User: The target is citrate lyase holo-[acyl-carrier protein] synthase from Vibrio.

Target sequence: MHSGPKVSLQQLLDCKEQRAFRQREWISIHSLPLISLSINMVGNIKRNELSSRAFHAGYKAIIDDCLSVDLPIVAVEKTVSATGYEALLAVNSSSYSDLKYAMVNIEDTHPLGRLLDIDVIDLNGKPISRDTLNLPRRRCFVCQQEAKICARNRSHSLHELLNKMTEIIHESYPNV

Starting minibinder: MELTKEEKLADLREEIVDTEEALVRAKRALAKDPDSDSKQPELQIATFEVRLVELGKEIIEVEAQ

Backbone model:
Amino acid sequence: MHSGPKVSLQQLLDCKEQRAFRQREWISIHSLPLISLSINMVGNIKRNELSSRAFHAGYKAIIDDCLSVDLPIVAVEKTVSATGYEALLAVNSSSYSDLKYAMVNIEDTHPLGRLLDIDVIDLNGKPISRDTLNLPRRRCFVCQQEAKICARNRSHSLHELLNKMTEIIHESYPNV
Amino acid sequence: MELTKEEKLADLREEIVDTEEALVRAKRALAKDPDSDSKQPELQIATFEVRLVELGKEIIEVEAQ
Repeated sequence: MHSGPKVSLQQLLDCKEQRAFRQREWISIHSLPLISLSINMVGNIKRNELSSRAFHAGYKAIIDDCLSVDLPIVAVEKTVSATGYEALLAVNSSSYSDLKYAMVNIEDTHPLGRLLDIDVIDLNGKPISRDTLNLPRRRCFVCQQEAKICARNRSHSLHELLNKMTEIIHESYPNV
Repeated sequence: MELTKEEKLADLREEIVDTEEALVRAKRALAKDPDSDSKQPELQIATFEVRLVELGKEIIEVEAQ
């Protein structure tokens, strides 16, 4: 289901500013790299059943992967608002590249991974880019083009994108 | 637009469930290899036990609103 509160551009900009502020606070407190989870939700409705299901799957995947590859999680926080679902995790890792590789693996291989936006934030508050590590750029979840190219060309309608998101989630959790 | 009290409580209770499930998985990992040199399962257990306490406090605060 796609229904939820509509948000304005100003609300989204304020959300990004608050996210950056919270990241700087956590870096000051923990002196550790951060994982920032958000949902790549299309349109102006960011908090809905689709984003909720994608978030919980992504949150679980991050925690389980960190457990399996010995990336100790030191602190967690979930934030829920009209602008959507977010999580912030501090991870005791000496290798930012190992952490980024693990998070990119989730984005690229998890059934819902293309719906996830998992940033690794360094001690300067800067996201580590896939390009810096020579990793492939994200793919569109409707077609196989790079997500940025697909979005710039407006290759898919909002309706088409929402239907594909629903399809991806239903195929992964059909009895929900 | 602000979440209602009921929405905030539902989100907090859902996080408690997620955190409890994460604890179960970490405890199973510890039991599976108790002699491991890795401290990750013990650290993850401690982290999420603290998070559960924080969530309990947040629920009380929201309920008092």

All structures and effects on binding here are computed, not measured.

What does L to N at position 3 of the binder do?

Model: Predicted binding is reduced. L3, in the binder's opening loop, rests against target R47, V80 and S81, whereas the mutant cannot be placed reliably. Asparagine may be too polar to replace that packing.

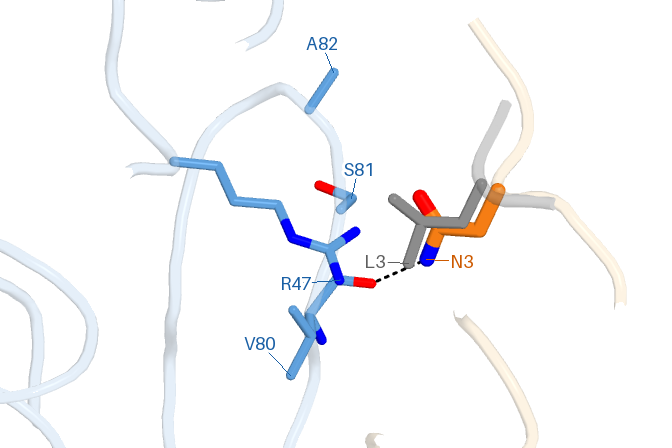
L to N at position 3 near target R47, V80 and S81, with the old side chain gray, the new orange and target residues blue. The close-ups each come from a single predicted structure, whose polar contacts are dashed; only those that persist from model to model count as bonds in the text.

User: And R to W at position 25?

Model: This is expected to reduce affinity greatly. R25, on binder helix 1, lies against target K60 and forms a salt bridge with target D64. Tryptophan is bulky and cannot supply that charge pairing, a plausible cause, though the mutant has no dependable pose.

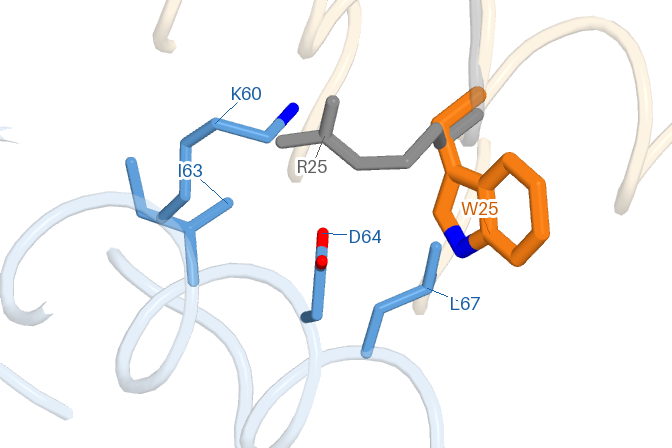
R to W at position 25, near target K60 and D64.

User: What about D to E at position 18?

Model: The mutant ranks far higher and becomes the parent sequence. On helix 1, D18 only leans on target Y59, while E18 hydrogen-bonds to target H56 and forms a salt bridge with target K78. The extra methylene probably brings these partners within easier reach.

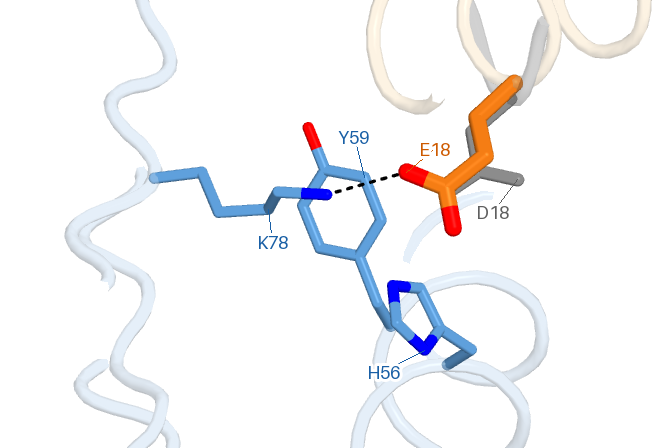
D to E at position 18, with target H56, Y59 and K78.

User: How does Q to S at position 40 fare?

Model: Predicted binding is improved, and the substitution is kept. Q40, on binder helix 2, hydrogen-bonds to the target backbone at C66 and L71. S40 instead bonds to target D70 and stays against P72, while binder Q44 moves its hydrogen bond from the backbone of target I63 to that of I73. A small polar residue may fit this target loop better.

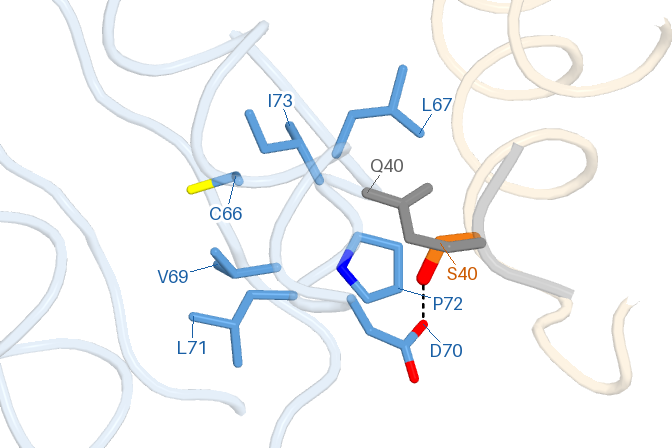
Q to S at position 40, with target C66, D70, L71 and P72.

User: What if E to Y at position 14, L to Y at position 43 and Q to D at position 44 are combined?

Model: Together they are computed to be strongly unfavorable. In the parent sequence, E14 pairs with target K78, L43 touches target P72, and Q44 bonds to the backbone of target I73. The mutant has no trustworthy placement, and no single substitution can be blamed.

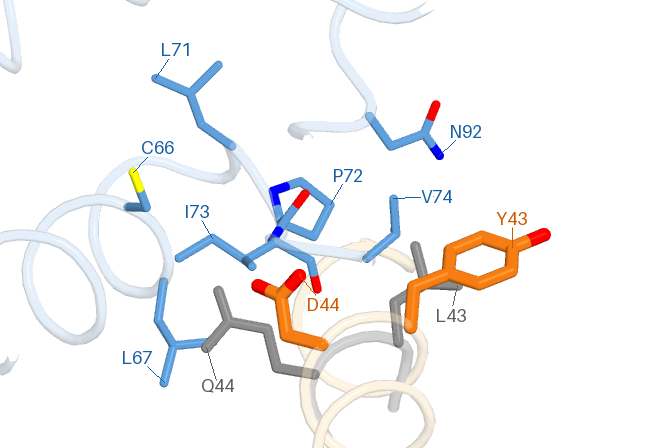
Q to D at position 44 and L to Y at position 43, overlaid on the parent's pose near target L67, P72 and I73.

User: And E to R at position 14, E to W at position 18 and T to V at position 47?

Model: This mutant ranks far lower. Binder positions 14 and 18 lose their salt bridges to target K78, although W18 lies against target F55 and Y59 and still bonds to H56. Binder V47 lacks threonine's hydrogen bonds to the target backbone at I73 and V74. Any of these losses could contribute.

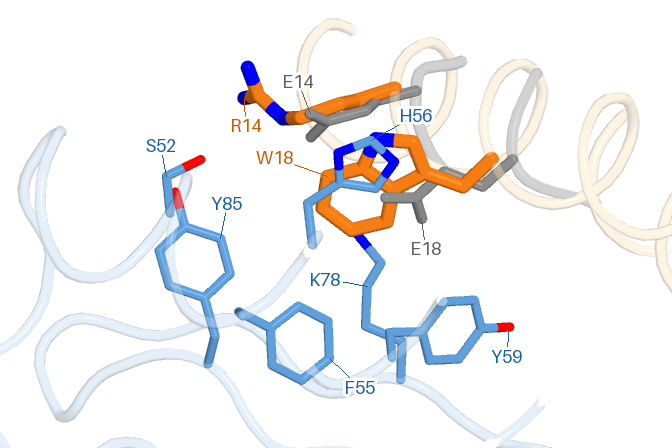
E to W at position 18 and E to R at position 14, with target F55, H56, Y59 and K78.

User: What does P to N at position 41 do?

Model: It is expected to reduce affinity. Both residues touch target L67, but binder S38 loses its hydrogen bond to target D70, and binder D37 comes near that like charge. Proline's rigidity may help shape the start of helix 2.

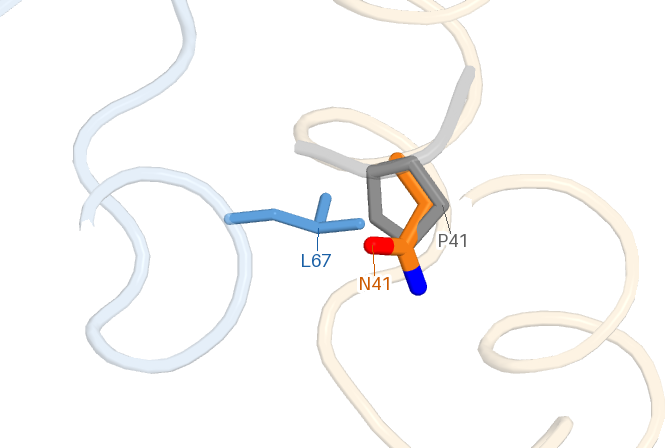
P to N at position 41, beside target L67.

User: How about E to V at position 18?

Model: Predicted binding is sharply reduced. Valine touches target Y59 and K60 but gives up glutamate's bonds to H56 and K78, and binder E14 also loses its salt bridge. Nonpolar contact seems a poor replacement here.

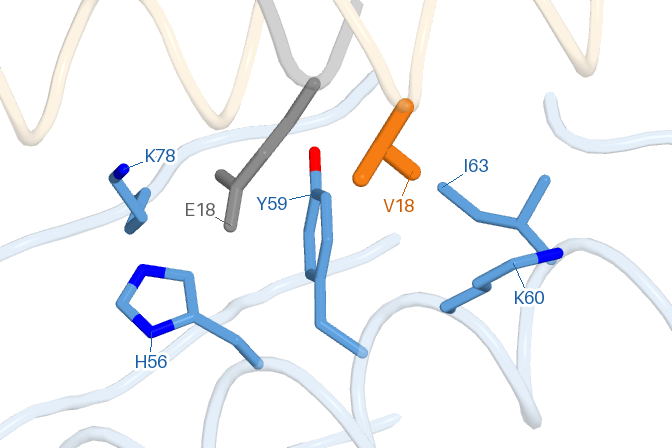
E to V at position 18, with target H56, Y59, K60 and K78.

User: And T to F at position 47?

Model: It is computed to be highly unfavorable. Phenylalanine spreads along target I73 to V76 but loses the hydrogen bonds to the backbone of I73 and V74. This stretch, where a target strand begins, apparently suits a small hydroxyl-bearing residue better than a ring.

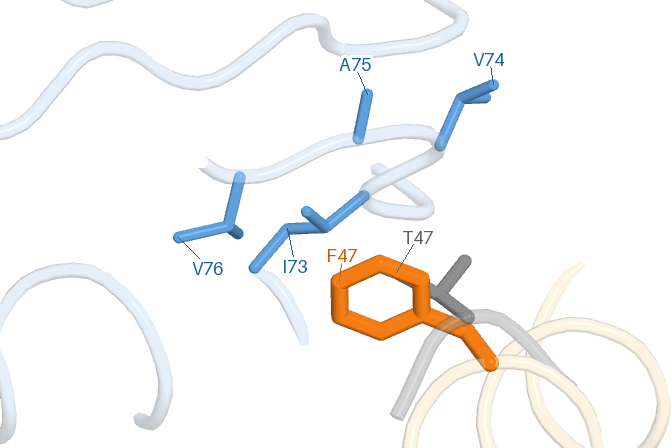
T to F at position 47, along target I73 to V76.

User: What about E to V at position 15?

Model: The mutant ranks much lower. Either residue contacts target K78, so the local contacts do not explain it. Binder D11 loses its salt bridge to target R47, and valine's branching may destabilize helix 1.

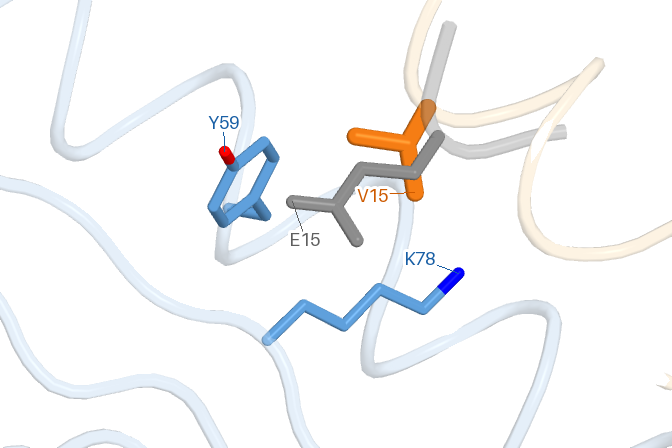
E to V at position 15, with target Y59 and K78.

User: What comes of D to F at position 11, L to I at position 43 and E to Q at position 54?

Model: The combination is expected to enhance affinity and becomes the parent sequence. Binder position 11 trades its salt bridge with target R47 for ring contacts across K78, T79, V80 and Y85. Binder I43 touches target P72 as leucine does, and position 54 makes no lasting contact either way. The gain cannot be assigned to one substitution.

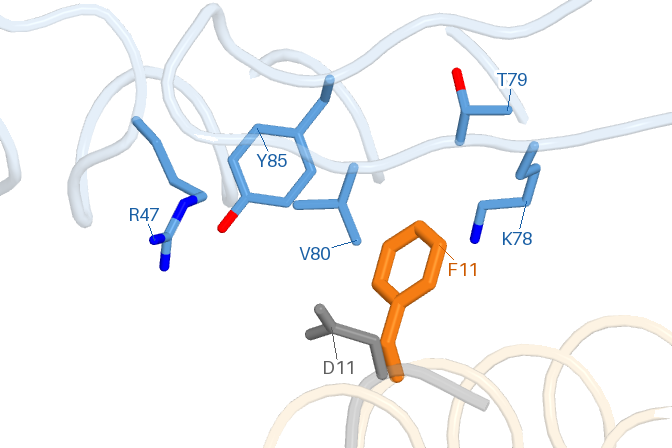
D to F at position 11, with target R47, K78, V80 and Y85.

User: And D to K at position 37?

Model: Predicted binding is essentially unchanged, so the parent sequence stays. Either side chain in this binder loop only grazes target D70, probably too loosely for charge reversal to matter.

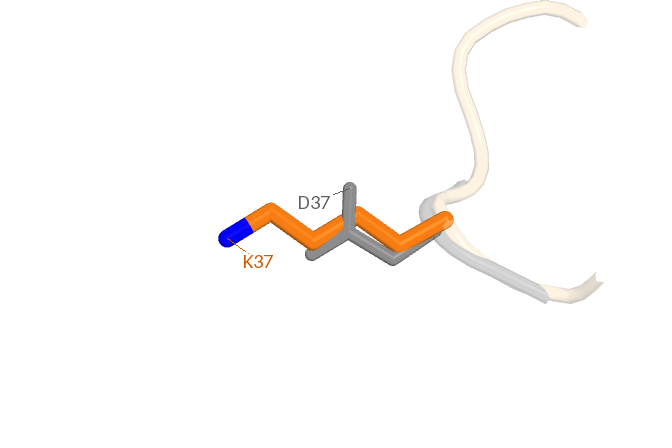
D to K at position 37, with no target residue near enough to draw.

User: How does F to S at position 11 compare?

Model: It ranks about level, and F11 is retained. Serine keeps only the contact with target V80, while binder E7 and E14 gain salt bridges to target R47 and K78, respectively. These may compensate, and the ring appears dispensable.

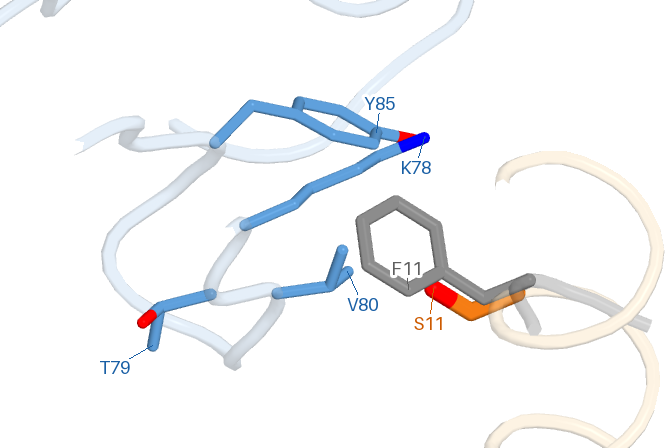
F to S at position 11, with target K78, T79, V80 and Y85.

User: What about E to D at position 18, S to V at position 40 and R to N at position 51?

Model: The set is computed to be unfavorable. Binder D18 keeps the bonds to target H56 and K78 here, and binder N51, like arginine, touches target V76. Binder V40 loses serine's hydrogen bonds to target D70 and L71, a possible cause that this mutant does not isolate.

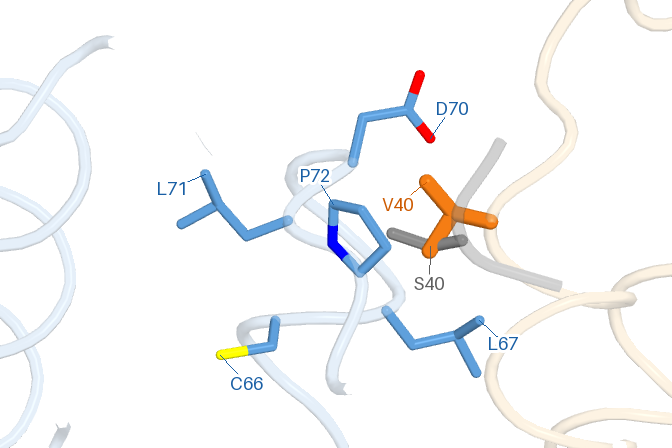
S to V at position 40, with target L67, D70, L71 and P72.

User: And E to D at position 15, E to K at position 18 and D to A at position 37?

Model: Predicted binding is greatly reduced, and no reliable pose emerges. In the parent sequence, E15 and E18 both meet target K78, while D37 is peripheral. Lysine at position 18 could turn attraction into repulsion, though the other substitutions may contribute.

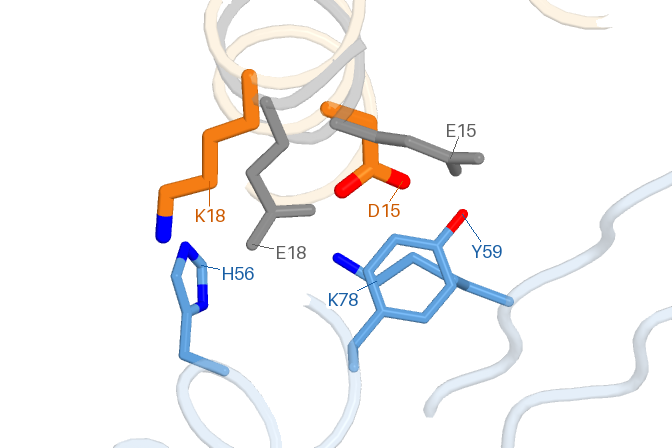
E to K at position 18 and E to D at position 15, overlaid on the parent's pose near target H56, Y59 and K78.

User: What does F to E at position 11 do?

Model: It is computed to be roughly neutral, leaving the parent sequence in place. Glutamate still touches target V80 and Y85, adding a hydrogen bond to Y85 and a salt bridge to K78. These may offset the lost ring.

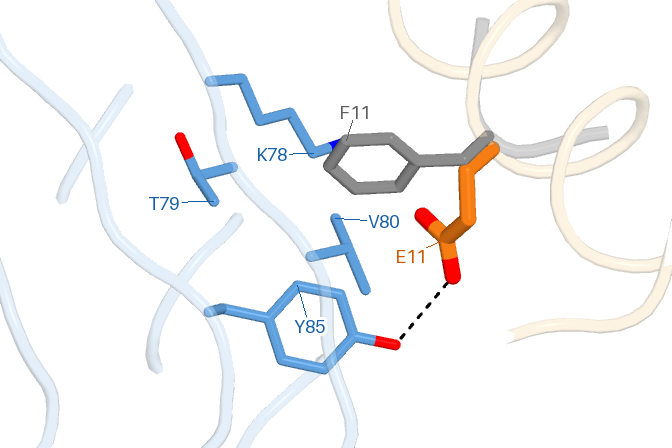
F to E at position 11, with target K78, V80 and Y85.

User: Which design is best overall, and what does this target want?

Model: The best carries F11, E18, S40, I43 and Q54, and ranks far higher than the start, with a confidently predicted interface.

Its sequence is: MELTKEEKLAFLREEIVETEEALVRAKRALAKDPDSDSKSPEIQIATFEVRLVQLGKEIIEVEAQ

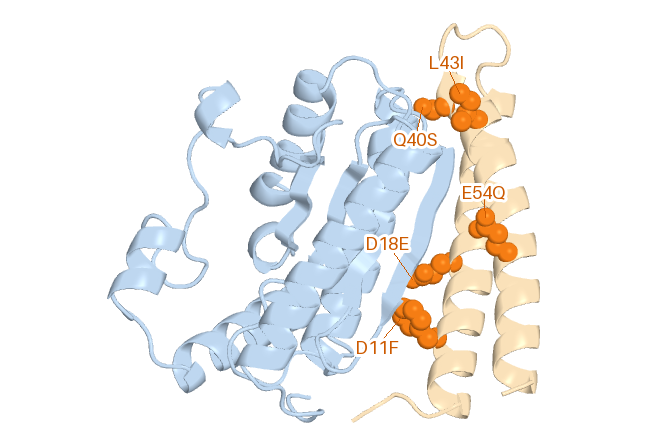
The whole complex, with the target pale blue, the binder pale orange and the substituted side chains as orange spheres.

On binder helix 1, the predictions favor glutamate at position 18 for target H56 and K78, glutamate at 15 beside K78, and arginine at 25 for target D64. On helix 2, they favor small hydroxyl-bearing residues: serine at 40 for the target's D70 loop, and threonine at 47 for its I73 and V74 backbone. Leucine at 3 and proline at 41 supply nonpolar contact with target V80 and L67, respectively.

Binder position 11 accepts phenylalanine, serine or glutamate, and position 37 tolerates either charge. The predictions disfavor aromatic replacements at 25 and 47, valine at 15 or 18, and asparagine at 3 or 41.